# Side-chain swaps in a minibinder against a carboxymuconolactone decarboxylase family protein

The target is a carboxymuconolactone decarboxylase family protein from Actinomycetota.

Target sequence: MSIDQTIDTTAAVAIKARMPHPAFLLEGGFDAIAALSGVAASTDLPQDLLHMVHLRASQINGCSWCTIEHSKEMRADGAGDERVFGVAAWREAPFFTPRERAALALTEALTRIADKVDPVSDELWDEVSAQFDRRQLSALILAISAINVWNRINVAIRQPAGQR

Starting binder sequence: SMEAAVKELEEFIKKNKDDYVKHLTFSETAKLFYLYFLAKKKPSKKLFAAIAEVLEKIIERPGEPFKNPEELKRVIELIKKMAQ

Structure prediction before any mutation:
């Protein structure tokens, strides 16, 4: 069924996951990871900000499923094309607020965590601390951590976009 | 009772995972599982109300129908009753 698998029924390359999704295969796996994501989603941190954070991490990690899903979530929040497309290159885009820019910077630092020693500098920490209270910053850090878990699983098994 | 409602919800969640995850966004699914996790620990009227609200999105969303619509309706009604 889905009439709407739709996005690309004339695929130039067949893409199939290497195995069933580990989170569905192991009892409780999906439940635990989904609940972790839900902690951040159940705070007063803006939902549109969370969707943006999810998108940016997913772009960096190369998770096709996640990138498409979180782009759709941003569109559902009311974001226009420029905001959705611009997340990947947000530093030169004049339509992200200081708060959004702080969240995006932290997302990049924690997603590229192995790229340098001490990836969250004092300057970055001061920036995010100025924009988010303790509860919100906790939610943001957990959201970034949780989406990286999802990204890693999907990348490992080559989860195709638009499936599952 | 609330305990019985949690068990019905648990059975629904386990049985229908492959379907409702297609009908909910990532964020809605995440919220459902967190609320369900909390309800398993300590059910409450507020938690049941929030869970019902998320489950209703499966019915409200246009597109492919849910495979087990009568089971979904039954669980929603049970959860709503406990939320009163």
């Amino acid at each position: 069924m889905s009439i709407d698998q739709t996005i690309d029924t004339t695929a130039a390359v067949a893409i199939k996951a290497r195995m069933p999704h580990p989170a569905f295969l192991l009892e409780g796996g999906f439940d635990a990871i989904a609940a972790l994501s839900g902690v951040a989603a159940s705070t007063d941190l803006p939902q549109d900000l969370l969707h943006m954070v999810h998108l940016r991490a997913s772009q960096i990690n190369g998770c096709s499923w996640c990138t498409i899903e979180h782009s759709k979530e941003m569109r559902a929040d009311g974001a226009g094309d420029e905001r959705v497309f611009g997340v990947a290159a947000w530093r030169e885009a004049p339509f992200f607020t200081p708060r959004e820019r702080a969240a995006l910077a932290l997302t990049e630092a924690l997603t590229r965590i192995a790229d340098k020693v001490d990836p969250v500098s004092d300057e970055l920490w001061d920036e995010v601390s100025a924009q988010f209270d303790r509860r919100q910053l906790s939610a943001l850090i957990l959201a970034i951590s949780a989406i990286n878990v999802w990204n890693r699983i999907n990348v490992a098994i080559r989860q195709p976009a638009g499936q599952r | 009772s609330m305990e019985a409602a949690v068990k019905e919800l648990e059975e629904f969640i386990k049985k229908n995972k492959d379907d409702y995850v297609k009908h909910l966004t990532f964020s809605e699914t995440a919220k459902l599982f967190y609320l369900y996790f909390l309800a398993k620990k300590k059910p409450s009227k507020k938690l049941f109300a929030a869970i019902a609200e998320v489950l209703e999105k499966i019915i409200e969303r246009p597109g492919e129908p849910f495979k087990n619509p009568e089971e979904l309706k039954r669980v929603i009604e049970l959860i709503k009753k406990m939320a009163q």

All structures and binding outcomes here are computed predictions, not measurements.

## The binder's second helix

Does swapping the binder's Phe33 to Arg weaken the interaction? Yes, the predicted interaction is far weaker. The original ring rests against the target's Phe30, Asp31 and Ala34, while the variant finds no reliable binding position. Arginine could in principle pair with Asp31, but that apparently cannot replace a ring on this largely nonpolar patch.

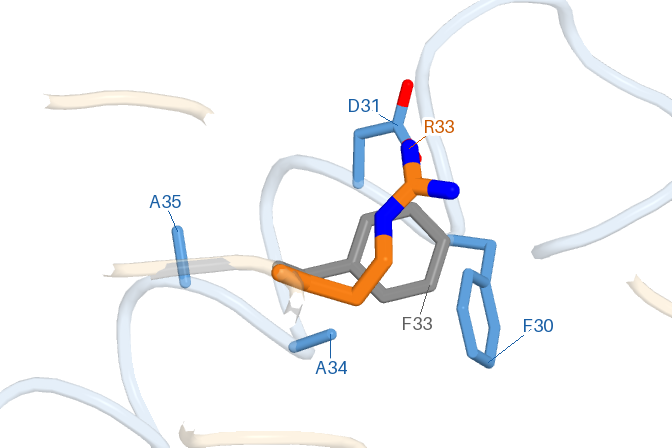
Binder Phe33 (gray) to Arg (orange), with target Phe30, Asp31, Ala34 and Ala35 in blue. The close-ups each come from a single predicted structure, whose polar contacts are dashed; some don't hold up in repeat predictions, and the text doesn't count them.

Would a binder with Lys31 to Glu bind weaker than the running best, or stronger? Much weaker, the prediction says. The lysine only grazes target Gly38 and Ser42, yet with glutamate the complex cannot be modelled with confidence. Charge reversal may matter, but such light contacts don't explain the loss.

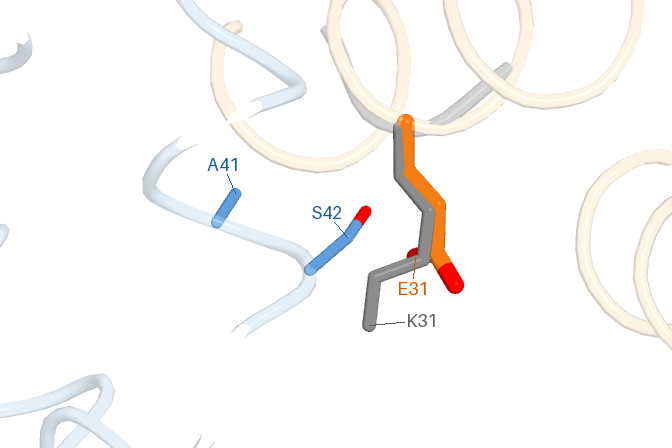
Binder Lys31 to Glu, overlaid on the earlier pose near target Ala41 and Ser42.

With binder Phe26 to Arg, is binding tightened or loosened? Greatly loosened, by the look of the model. Phe26 nestles among target Ser37, His54, Glu69, His70, Ile147 and Trp150, and its backbone hydrogen-bonds to Glu69. Arginine leaves no dependable fit, plausibly because burying a charge beside Ile147 and Trp150 is costly.

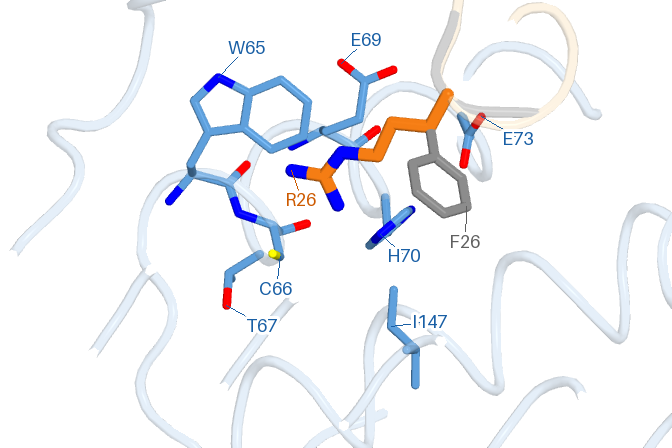
Binder Phe26 to Arg, overlaid on the earlier pose near target Glu69, His70, Glu73 and Ile147.

True or false: Tyr34 to Phe in the binder would boost affinity. False; predicted affinity falls sharply. Tyrosine lies against target Gly38, Val39 and Ser42, and without its hydroxyl the binder's placement becomes uncertain. A polar tip may suit the surroundings of Ser42, though no hydrogen bond is seen.

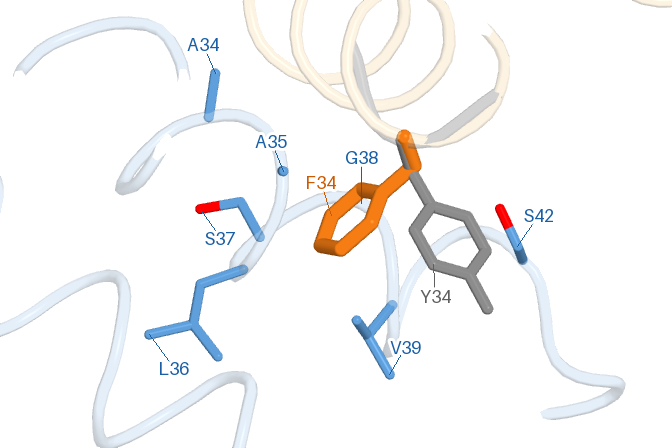
Binder Tyr34 to Phe, overlaid on the earlier pose near target Gly38, Val39 and Ser42.

Is binder Phe33 to Glu a swap I'd regret ordering? Probably; computed binding gets far worse. No convincing complex forms once the ring against target Phe30 and Ala34 is gone. Glutamate offers less nonpolar surface and may also be repelled by the target's Asp31.

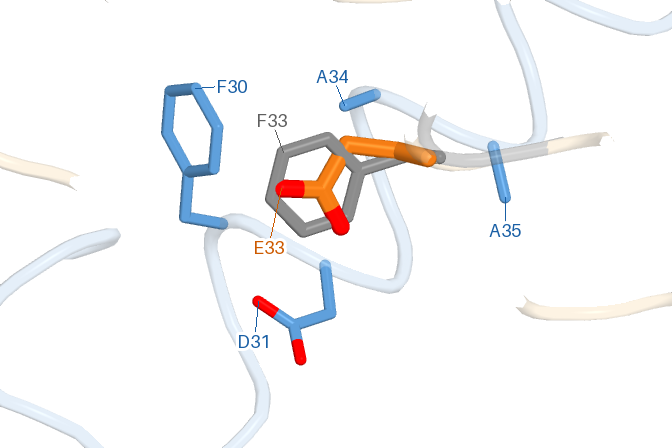
Binder Phe33 to Glu, overlaid on the earlier pose near target Phe30, Asp31 and Ala34.

## The loop and the pocket beside it

Consider Thr25 to His, in the binder's loop. Does it raise, lower or preserve binding? It lowers predicted binding. Both side chains touch target Glu73, but with histidine the binder's Ser27 loses a hydrogen bond to that glutamate. The bulkier ring may disturb its neighbor's geometry.

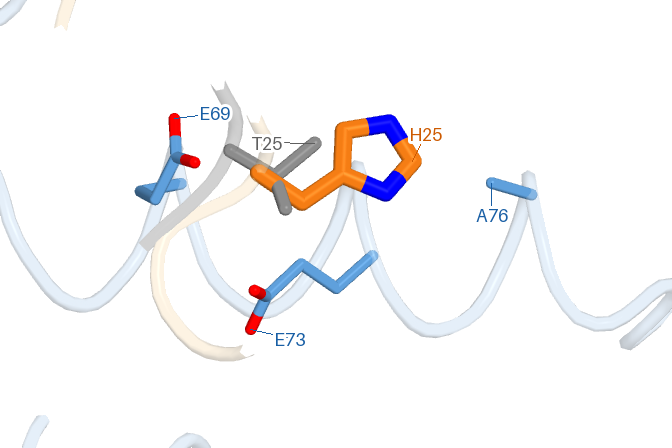
Binder Thr25 to His, with target Glu69, Glu73 and Ala76.

Does binder Phe26 to Leu weaken the interaction? Yes, the modelled interaction weakens greatly. Phenylalanine reaches target His54, His70, Ile147 and Trp150, whereas the leucine variant cannot be placed reliably. Being hydrophobic seems insufficient here; the pocket probably favors a broad, flat ring.

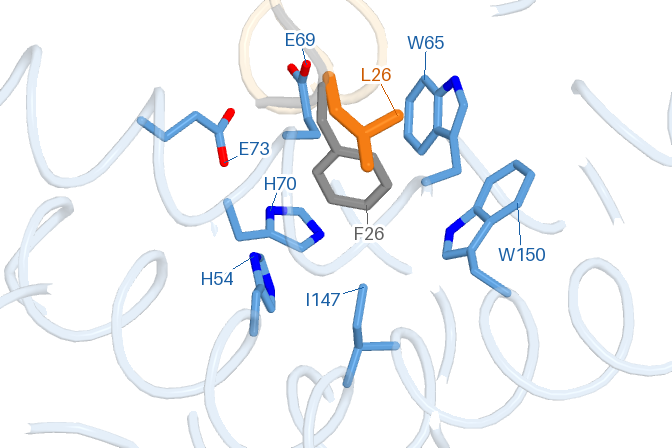
Binder Phe26 to Leu, overlaid on the earlier pose near target His54, His70, Ile147 and Trp150.

## Across the first and second helices

Would a binder with Phe37 to Ile bind weaker or stronger? Probably neither; the predictions are roughly equal. This second-helix phenylalanine has no consistent contact with the target, and isoleucine only brushes target Asp31 and Ala35, so little seems to be at stake. The swap is not kept.

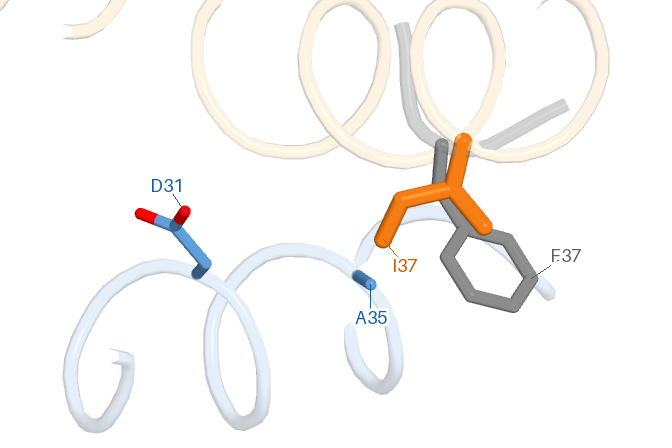
Binder Phe37 to Ile, with target Asp31 and Ala35.

With Lys17 to Met in the binder's first helix, is binding tightened or loosened? Loosened, according to the prediction. Lysine leans on target Phe24 and Phe30 and forms a salt bridge with Asp31. Methionine keeps a long, greasy chain but yields no trustworthy pose, which suggests that the charged tip matters.

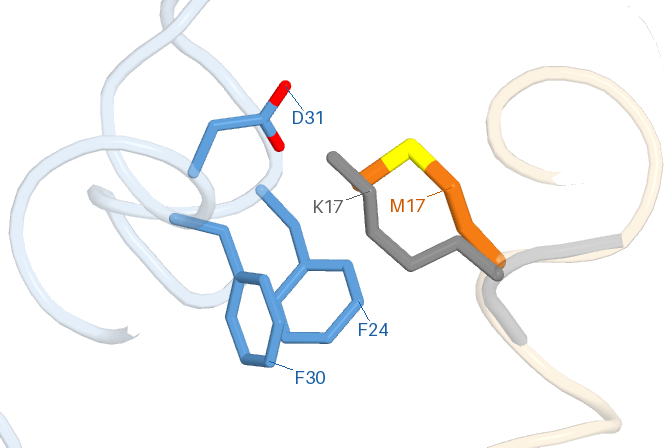
Binder Lys17 to Met, overlaid on the earlier pose near target Phe24, Phe30 and Asp31.

True or false: binder Phe26 to His would boost affinity. False; expected affinity drops steeply. The snug fit against target Ile147 and Trp150 gives way to an uncertain complex. Histidine is aromatic, but probably too small and polar to stand in for phenylalanine.

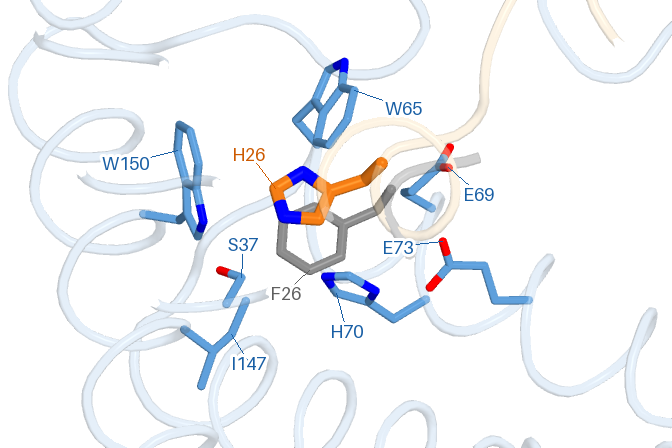
Binder Phe26 to His, with target Ser37, Glu69, His70, Ile147 and Trp150.

Would I regret ordering binder Lys31 to Met? Probably; predicted binding gets worse. Lysine's faint touch on target Gly38 and Ser42 disappears, and the binder sits differently. Since a neutral side chain also does harm, the positive charge may help orient the binder.

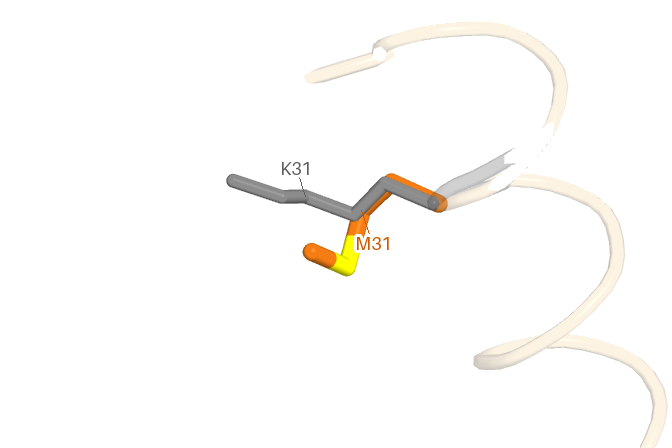
Binder Lys31 to Met, with the old binder overlaid on the new pose and no target residue close enough to draw.

Consider binder Lys31 to His. Does it raise, lower or preserve binding? It lowers computed binding a great deal. Where lysine skims target Gly38 and Ser42, histidine leaves the docking unresolved. Lysine outdoes all three replacements, perhaps through its charge or its support of the helix; the contacts alone don't say.

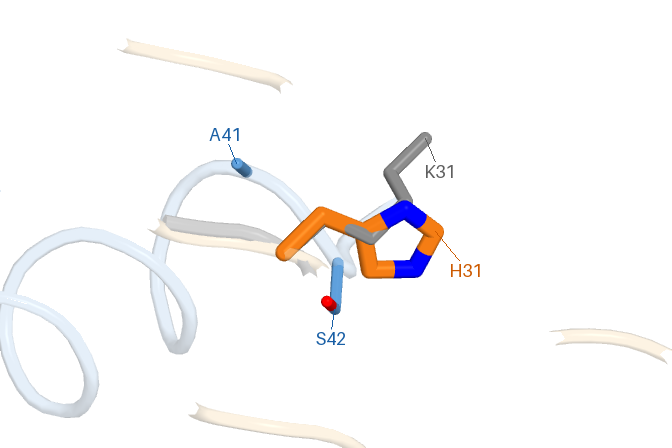
Binder Lys31 to His, overlaid on the earlier pose near target Ala41 and Ser42.

Does binder Phe33 to Gln weaken the interaction? Yes, severely, in the prediction. Without the ring over target Phe30, Asp31 and Ala34, there is again no credible arrangement. Glutamine is neutral, so the common problem at this position looks like lost nonpolar packing more than added charge.

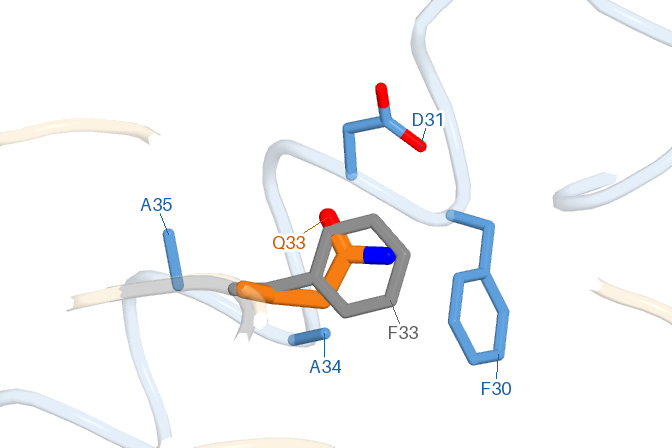
Binder Phe33 to Gln, overlaid on the earlier pose near target Phe30, Asp31 and Ala34.

## The first helix and the target's phenylalanine patch

Would a binder with Tyr20 to Ile bind weaker than the running best, still the starting design, or stronger? Far stronger, the model predicts. Neither side chain at this first-helix position keeps in contact with the target. Elsewhere, binder Tyr34 gains a contact with target Ala35, while binder Lys17 loses its contact with target Phe30.

Isoleucine may alter how the binder's helices settle together, but these small shifts don't account for so large a gain. This variant becomes the running best.

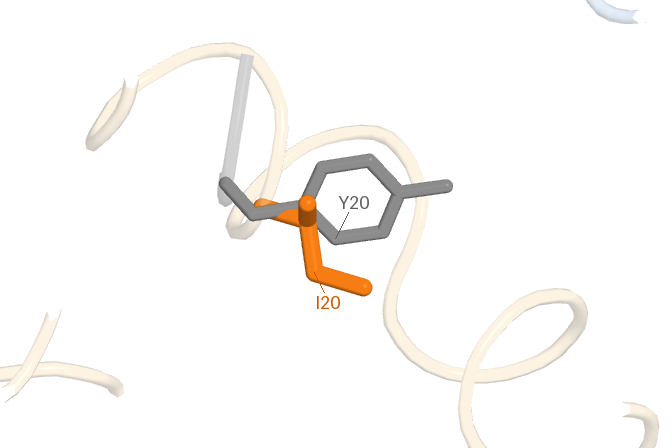
Binder Tyr20 to Ile, with no target residue close enough to draw.

With binder Lys17 to Trp added in this round, is binding tightened or loosened? Much loosened, going by the prediction. Tryptophan touches target Phe24 and Glu27 and hydrogen-bonds to the Phe24 backbone, but the salt bridge to Asp31 is gone and the binder shifts position. As with methionine, nonpolar surface seems a poor trade for that charge pair.

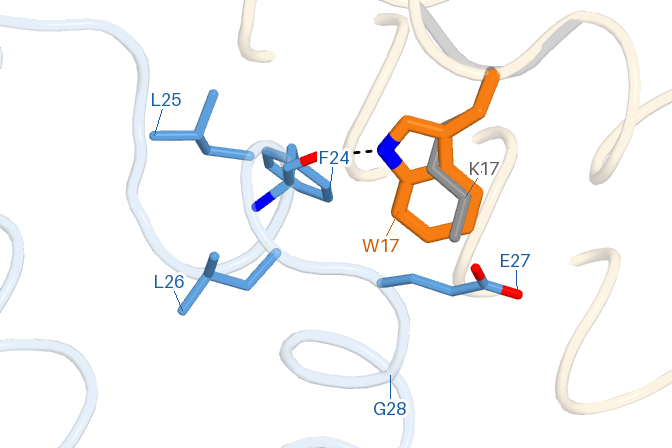
Binder Lys17 to Trp, with the old binder overlaid on the new pose near target Phe24 and Glu27.

True or false: Asp18 to Arg in the binder's first helix would boost affinity. True, predicted affinity goes up. Aspartate hardly reaches target Phe24, whereas arginine lies against it, as its long chain and flat charged group often do with aromatic rings. Binder Lys17 also regains target Phe30, and binder Val21 settles against Phe24. The swap joins Ile20 in the running best.

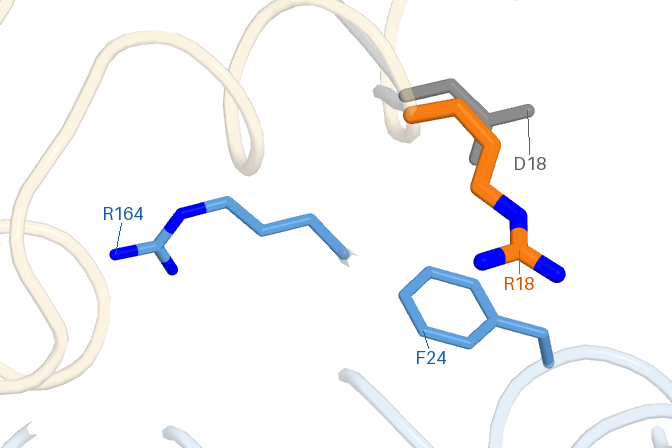
Binder Asp18 to Arg, with target Phe24 and Arg164.

Is binder Phe33 to Ser an order I'd regret? Probably; modelled binding gets far worse. Serine still touches target Ala34 but no longer reaches Phe30 or Asp31, and binder Tyr34 loses target Ala35. So small a side chain apparently cannot cover the patch, and Phe33 stays.

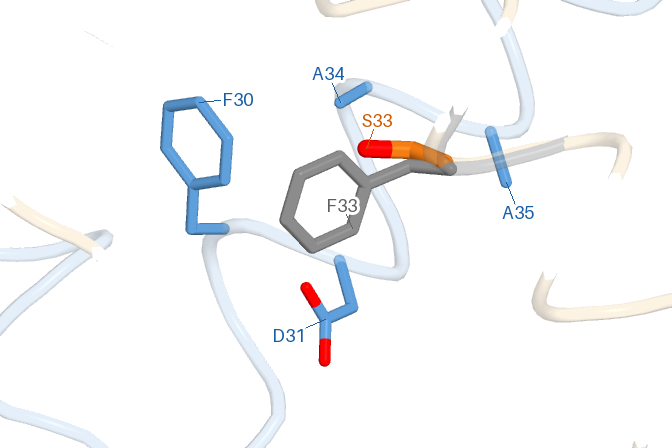
Binder Phe33 to Ser, with target Phe30, Asp31, Ala34 and Ala35.

## The whole interface

The best design overall carries Tyr20 to Ile and Asp18 to Arg. Its complex is confidently modelled, and it is predicted to bind far better than the start.

Final binder sequence: SMEAAVKELEEFIKKNKRDIVKHLTFSETAKLFYLYFLAKKKPSKKLFAAIAEVLEKIIERPGEPFKNPEELKRVIELIKKMAQ

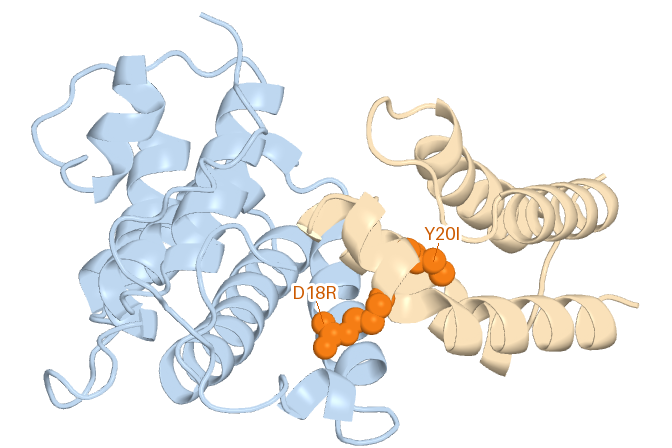
The final complex, with the target pale blue, the binder pale orange, and binder Ile20 and Arg18 as orange spheres.

The predictions favor three aromatic side chains on the binder's second helix: Phe26 in the pocket lined by target His54, His70, Ile147 and Trp150; Phe33 over target Phe30 and Ala34; and Tyr34, hydroxyl included, along target Ala35, Gly38, Val39 and Ser42. Hydrogen bonds accompany them, from the binder's Phe26 backbone to target Glu69 and from binder Ser27 to target His51 and Glu73.

On the first helix, they favor long, positive side chains: Lys17 to pair with target Asp31, and Arg18 to join binder Val21 against target Phe24. They also prefer isoleucine to tyrosine at binder position 20, and lysine at 31, although neither makes much direct contact.

The binder swaps to avoid, by these predictions, are polar or charged residues at 26 and 33, any of the tested replacements for Lys17 or Lys31, and histidine at 25. Even the mild-looking Phe26 to Leu and Tyr34 to Phe carry a large predicted cost.